# A nanobody against a bacterial chagasin-like protein

The target is a bacterial protein with a chagasin domain, from the I42 family of proteinase inhibitors.

Target sequence: MDNATHHFEQSHFGTLHEVGLYDEVSIELLEYATAGFRWEITYESPEAVEVIDSEYVPPESDAAGAAGLRRFRLRLVREGHVRLALQMICPFRKDDPPAASGTIELQVRP

Starting nanobody sequence: QVQLQESGGGLVQAGGSLRLSCAASGNISSIDAIGWYRQAPGKEREFVAGILYGVTIYADSVKGRFTISRDNAKNTVYLQMNSLKPEDTAVYYCAARVQIGAKEYWGQGTQVTVSS

Structure prediction before any mutation:
Amino acid sequence: MDNATHHFEQSHFGTLHEVGLYDEVSIELLEYATAGFRWEITYESPEAVEVIDSEYVPPESDAAGAAGLRRFRLRLVREGHVRLALQMICPFRKDDPPAASGTIELQVRP
Amino acid sequence: QVQLQESGGGLVQAGGSLRLSCAASGNISSIDAIGWYRQAPGKEREFVAGILYGVTIYADSVKGRFTISRDNAKNTVYLQMNSLKPEDTAVYYCAARVQIGAKEYWGQGTQVTVSS
Repeated sequence: MDNATHHFEQSHFGTLHEVGLYDEVSIELLEYATAGFRWEITYESPEAVEVIDSEYVPPESDAAGAAGLRRFRLRLVREGHVRLALQMICPFRKDDPPAASGTIELQVRP
Repeated sequence: QVQLQESGGGLVQAGGSLRLSCAASGNISSIDAIGWYRQAPGKEREFVAGILYGVTIYADSVKGRFTISRDNAKNTVYLQMNSLKPEDTAVYYCAARVQIGAKEYWGQGTQVTVSS
């Protein structure tokens, strides 16, 4: 399989990208877990996306407010338009406004 | 699947203390957030205290009185409740969230009654 891996970060929020069927998507985001926040991803078409994993790499510093790195890894398993919605929320208070949010849009081609 | 079992509830006088326990079993390696909620009669369920990646988070109404802690060897989360008030009377629920899929798992609850 000669599938590609596409790398995204917060600077790619609000953008549209062409990708191939069965390609991987890696999304790397700063996460303020020390302040009680976690990135969550939701899918308009969850059947189009296979979630490979979600990894959190803590910051090397224990200073208050230091950010770690959140990596989502996904595989695209259905062609068409896929909208990834991302929110950094406190999981215990899901009704509170997110600390950050954005979208990444993908056009998945055969 | 994750199973959660609460224990340690009961009847206590105002100003007293209780310690609640929440034992987790099953596919526990996927849990990244675990904590306590409570529901008093006729009220909505509300957040009490939680742990996310080692960070403790408290509702304002319990700060300074309640302490959440975790024993990773026993896969158990504790809620130490001090200086209890009649307003703390509720069914207390342990809840856990997994990192992928945002699934939530809930225990069956344990009653805490604080008499004046």

The site spans a short helix (Ala33 to Ala35), strands bearing Glu31, Arg38, Glu40, Ile41, Tyr56 and Arg70, and a loop from Pro91 to Lys94. Both chains are numbered sequentially, without an antibody numbering scheme.

All structures and binding changes here are computational predictions, not experimental observations. Each step alters the nanobody and compares it with the parent, the best design so far.

## Step 1: Asp32Glu and Ile34Leu

Both swaps lie in CDR1, with no known contacts because the starting design cannot be placed reliably on the target. The pair ranks worse and is dropped. The variant's placement is also uncertain, so contacts offer no explanation.

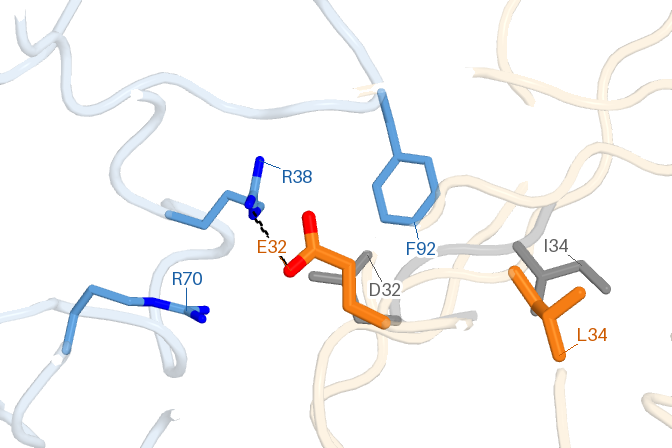
Asp32Glu and Ile34Leu near target Arg38, Arg70 and Phe92, with old side chains gray, new ones orange and target residues blue. These views use one predicted model apiece and draw its polar contacts as dashes; the discussion ignores those that don't recur across predictions.

## Step 2: Val98Asp

Val98, in CDR3, likewise has no assignable partner. The swap is favored by the calculation and becomes the parent. A credible complex emerges, with the backbone of Asp98 hydrogen-bonded to target Arg38. Negative charge may suit this arginine-bearing surface, although no salt bridge from Asp98 appears.

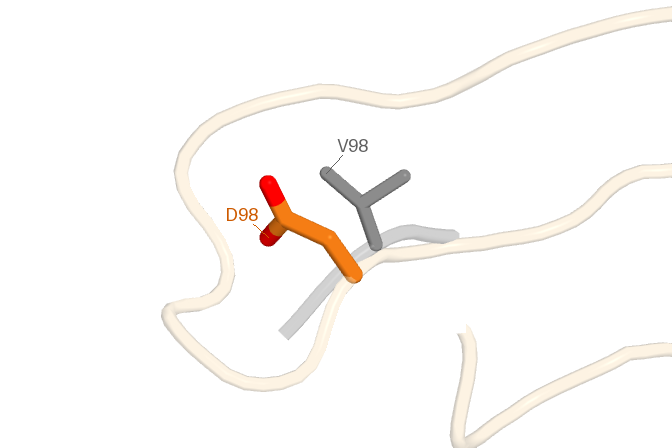
Val98Asp, with no target residue near enough to draw.

## Step 3: Ala33Asn and Gly35Ala

In the binder's CDR1, Ala33 rests against target Pro91 and Phe92, while Gly35 grazes Phe92. Predicted affinity falls sharply, and the pair is discarded. The binding mode becomes uncertain. Both swaps add bulk near Phe92, so crowding is plausible, but either could be responsible.

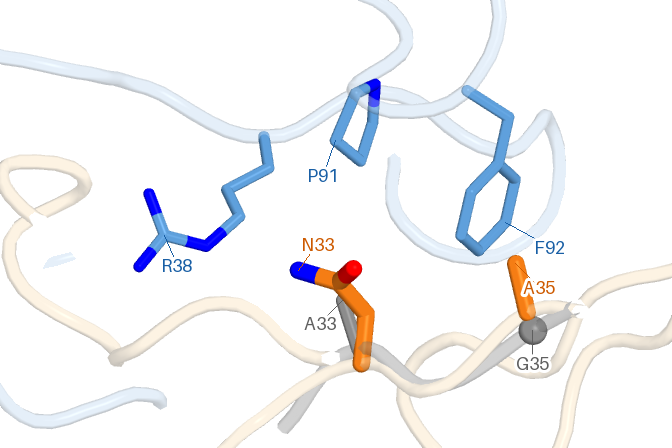
Ala33Asn and Gly35Ala near target Arg38, Pro91 and Phe92.

## Step 4: Ile100Val

Ile100 of CDR3 lies against target Val51. The ranking is essentially unchanged, and the parent stays. Valine keeps that hydrophobic contact, suggesting the extra carbon matters little, although binder Leu52 loses touch with target Phe37.

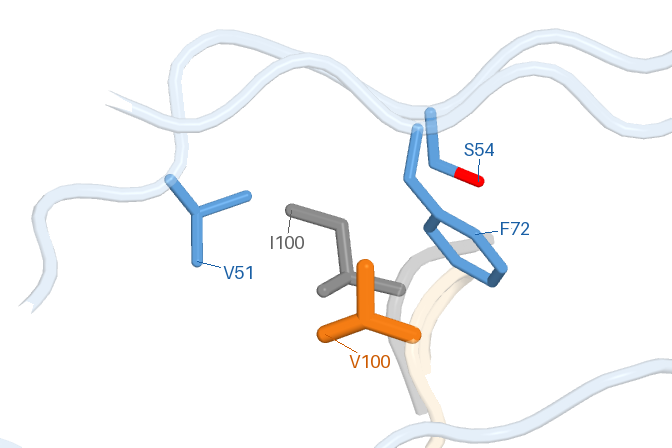
Ile100Val beside target Val51, Ser54 and Phe72.

## Step 5: Ile57Met

Ile57, in CDR2, covers target Gly36 and Phe92. The swap is computed to be neutral and is not kept. Flexible methionine reaches the same partners, apparently adding nothing, and binder Leu52 again leaves target Phe37.

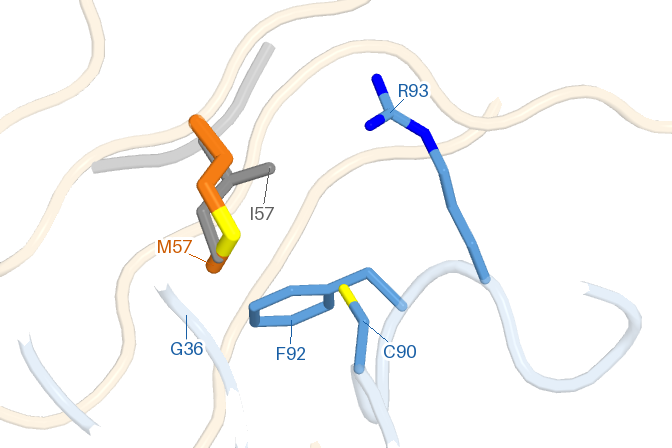
Ile57Met beside target Gly36 and Phe92.

## Step 6: Gln99Gly

Gln99 of CDR3 only brushes target Arg38, Ser54 and Arg70. The variant is predicted to bind worse and is set aside. It has no dependable docking geometry, perhaps because glycine loosens the loop.

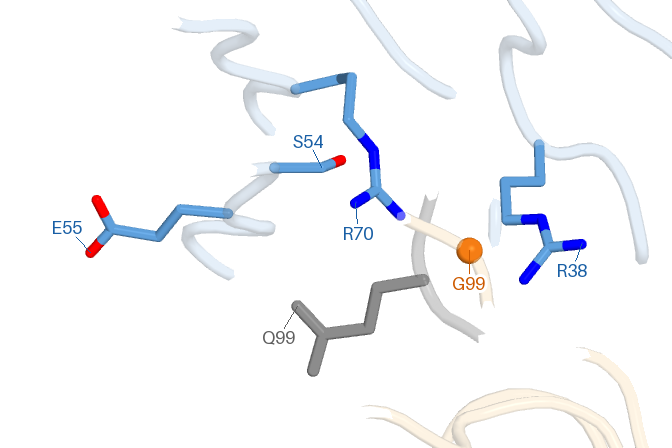
Gln99Gly, laid onto the parent's pose, near target Arg38, Ser54 and Arg70.

## Step 7: Ile57Val

This swap shortens the side chain lying on target Gly36 and Phe92. Predicted affinity holds about level, and isoleucine stays. Valine retains only Phe92, while binder Asp32 and Leu52 lose packing against target Arg38 and Phe37, respectively. These contacts seem to count for little here.

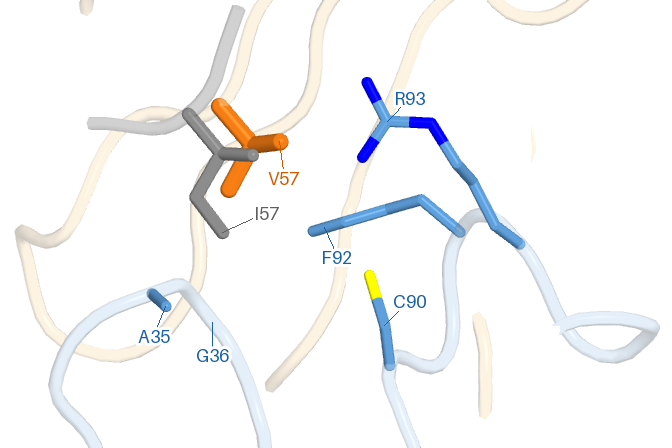
Ile57Val near target Ala35, Gly36 and Phe92.

## Step 8: Ile57Leu

Leucine moves the branch point of the side chain touching target Gly36 and Phe92. The variant ranks alongside the parent, which is retained. Both contacts persist, though binder Leu52 parts from target Phe37. The aliphatic residues tried at 57 appear interchangeable.

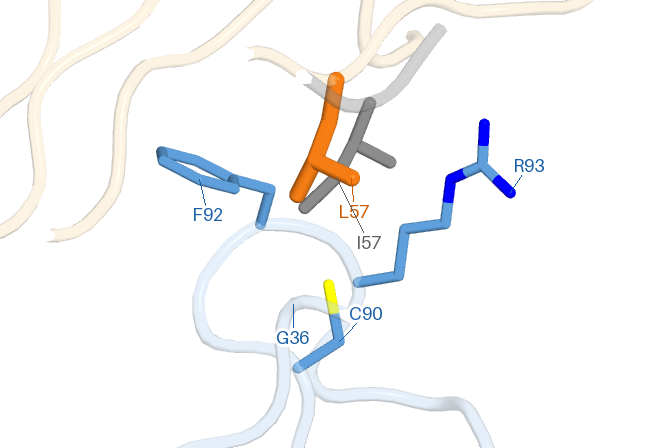
Ile57Leu beside target Gly36 and Phe92.

## Step 9: Leu52Arg

Leu52 of CDR2 nestles among target Gly36, Phe37, Arg38, Pro91 and Phe92. The swap is disfavored by the calculation and is dropped. The nanobody can no longer be positioned with confidence. A long cation probably fits poorly in a largely nonpolar niche bordered by Arg38.

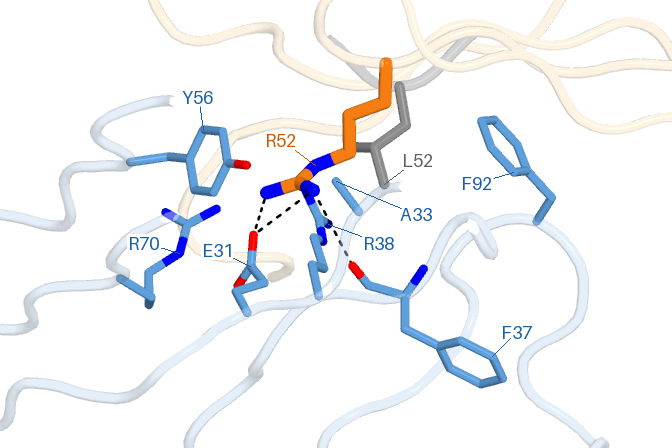
Leu52Arg amid target Phe37, Arg38, Arg70 and Phe92.

## Step 10: Val55Tyr and Gln99Ser

Val55 of CDR2 contacts target Thr34, and Gln99 skims target Arg38, Ser54 and Arg70. Predicted affinity rises steeply, and both swaps pass into the parent.

Tyr55 spans target Ala33 and Thr34, while Ser99 remains as lightly engaged as glutamine. Binder Leu52 trades target Phe37 for Ala33, Tyr53 gains a hydrogen bond to target Glu31, and Asp32 loses packing on target Arg38. Broader coverage of the helix may help, but neither swap is tested alone.

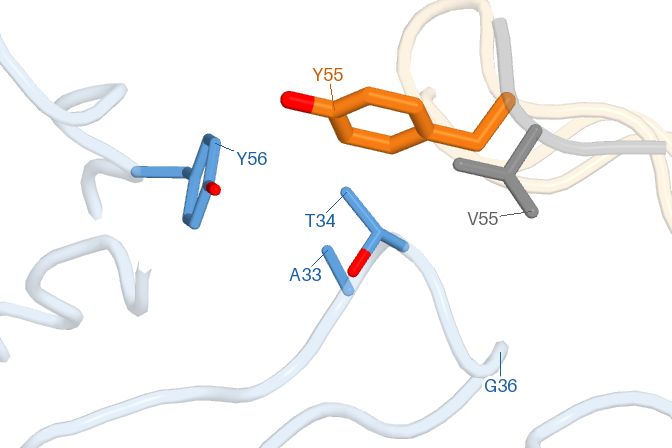
Val55Tyr beside target Ala33, Thr34, Gly36 and Tyr56.

## Step 11: Gly50Arg

Gly50, in CDR2, makes glancing contact with target Phe92. The variant ranks far worse and is abandoned. No reliable complex is found, probably because arginine needs room that the target's loop occupies.

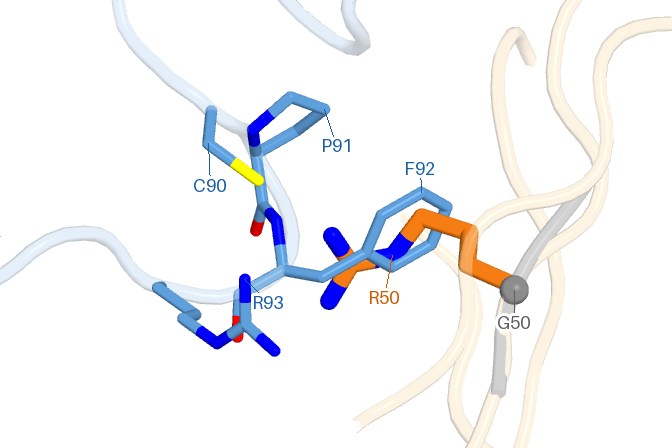
Gly50Arg, laid onto the parent's pose, near target Pro91, Phe92 and Arg93.

## Step 12: Ile51Tyr

Neighboring Ile51 also scarcely reaches target Phe92. The calculation shows no clear preference, so the parent stands. Tyrosine is equally peripheral. Elsewhere, binder Asp32, Tyr53 and Arg97 gain packing while Phe47, Leu52 and Ile57 lose some, changes that may cancel.

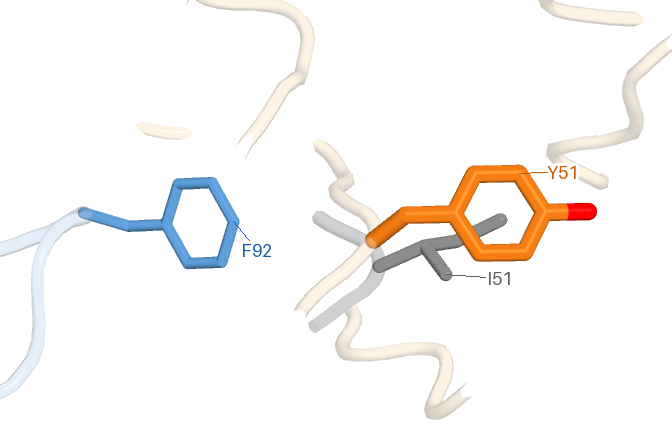
Ile51Tyr near target Phe92.

## Step 13: Ile57Phe

An aromatic ring replaces the isoleucine on target Gly36 and Phe92. The swap is computed to be strongly favorable and is carried forward.

Phe57 keeps both partners and extends to target Thr34 and Ala35. Its flat face probably covers these small residues as methionine, valine and leucine cannot. Binder Tyr55 gains a hydrogen bond to target Tyr56, Asp32 and Ser99 pack against target Arg38, and Arg97 is no longer unfavorably close in charge to target Lys94. Binder Tyr37 loses packing on target Phe92, and the Asp98 backbone bond disappears, so that bond seems dispensable.

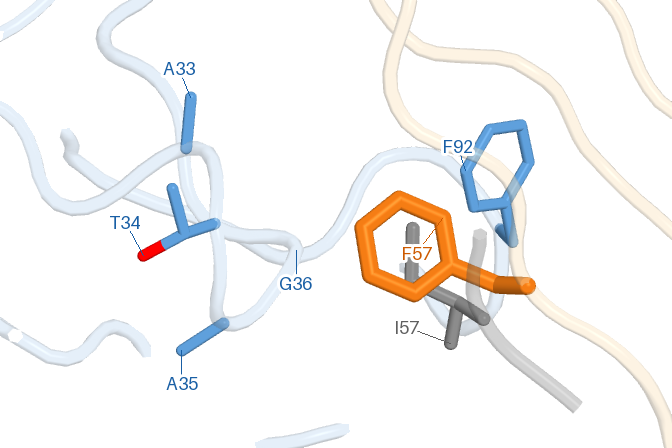
Ile57Phe beside target Thr34, Ala35, Gly36 and Phe92.

## Step 14: Asp32Tyr and Ser99Trp

Binder Asp32 forms salt bridges with target Arg38 and Arg70. Ser99 lies against target Arg38 and Glu40, hydrogen-bonds to Arg70 and pairs backbone to backbone with Ile41. The variant is predicted to bind much worse and is discarded.

Tyr32 contacts target Arg38, Glu40 and Pro91, hydrogen-bonding to Glu40. Trp99 keeps the backbone pairing and reaches target Val51, Ser54 and Phe72. However, the salt bridges and the serine's bond to Arg70 vanish, as do hydrogen bonds from binder Tyr37 and Tyr53 to target Phe92 and Glu31. Added packing apparently cannot repay these polar losses, though the two swaps cannot be separated.

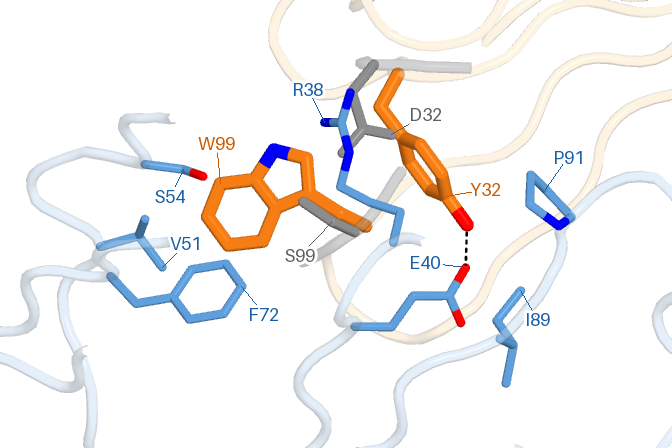
Asp32Tyr and Ser99Trp near target Arg38, Glu40, Val51, Phe72 and Pro91.

## Step 15: Ser29Phe and Ile34Val

In CDR1, Ser29 has no consistent partner and Ile34 just grazes target Phe92. Predicted affinity hardly moves, and neither swap is kept. Phe29 meets target Asp53 while Val34 stays marginal, suggesting both positions are peripheral.

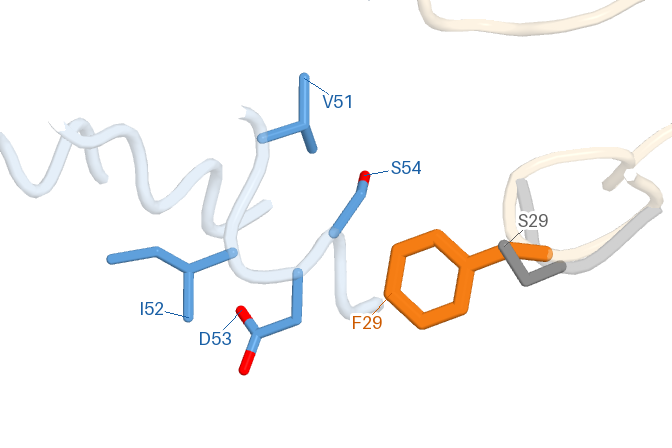
Ser29Phe near target Val51, Ile52, Asp53 and Ser54.

## Step 16: Ser29Phe

Here the unengaged Ser29 is swapped alone. The variant ties roughly with the parent, which remains. Phe29 finds no lasting partner, so its earlier contact with target Asp53 looks incidental, and Ile34Val appears neutral too.

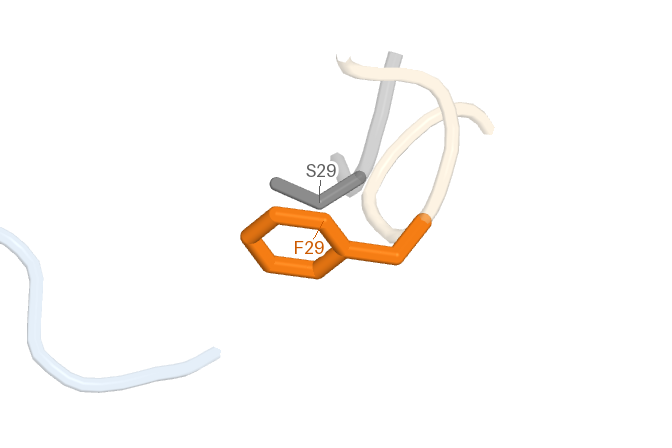
Ser29Phe, with no target residue within drawing range.

## Step 17: Tyr53Trp and Asp98Asn

Tyr53 of CDR2 hydrogen-bonds to target Glu31 and Arg70 and leans on target Ala33 and Tyr56. Asp98 lightly touches target Arg38 and Glu40. The pair is heavily disfavored by the calculation and is dropped.

Trp53 lies on target Tyr56 and Pro58 without either hydrogen bond, while Asn98 stays marginal. Binder Tyr37 and Tyr55 lose their hydrogen bonds, and Arg97 approaches the like charge of target Lys94, although Ser99 gains a bond to target Ser54. Losing the tyrosine hydroxyl, the negative charge, or both could explain the result.

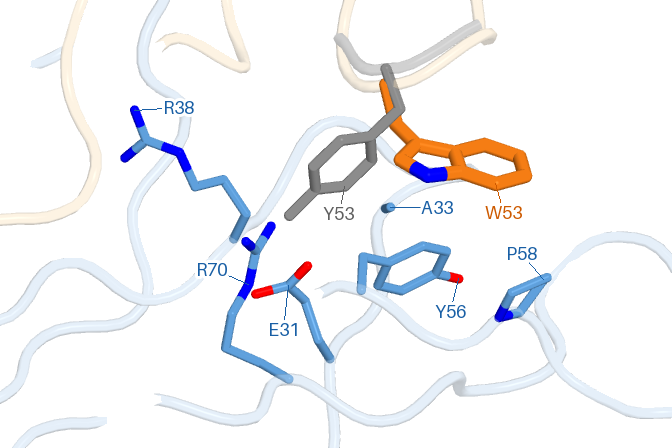
Tyr53Trp near target Glu31, Tyr56, Pro58 and Arg70.

## What the target wants from a binder

The best design, from step 13, carries Val55Tyr, Ile57Phe, Val98Asp and Gln99Ser. It ranks far above the start and has a confidently predicted interface.

Final nanobody sequence: QVQLQESGGGLVQAGGSLRLSCAASGNISSIDAIGWYRQAPGKEREFVAGILYGYTFYADSVKGRFTISRDNAKNTVYLQMNSLKPEDTAVYYCAARDSIGAKEYWGQGTQVTVSS

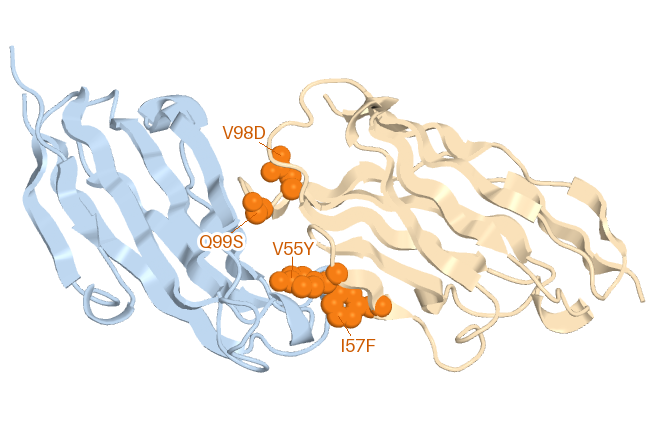
The final complex, with the target pale blue, the binder pale orange and side chains that differ from the start as orange spheres.

The predictions favor close nonpolar packing around target Phe92, supplied by binder Ala33, Phe47, Leu52 and Phe57, with Tyr37 hydrogen-bonding to its backbone. Aromatic rings suit the target's short helix, most clearly phenylalanine at binder position 57 and probably tyrosine at 55.

On the polar side, they favor keeping binder Asp32 opposite target Arg38 and Arg70, the Tyr53 hydroxyl by target Glu31 and Arg70, and aspartate over valine at 98. In CDR3, small polar Ser99 and Gly101 pair with the backbone of target Ile41, and aliphatic Ile100 covers target Val51 and Phe72. Binder Arg97 and Glu104 form salt bridges with target Glu40 and Lys94, respectively, though neither is tested by a swap.

Binder positions 29 and 51 tolerate an aromatic ring without predicted benefit. The calculations argue against arginine at 50 or 52, glycine at 99, enlarging 33 and 35 together, and trading the polar network for bulkier rings.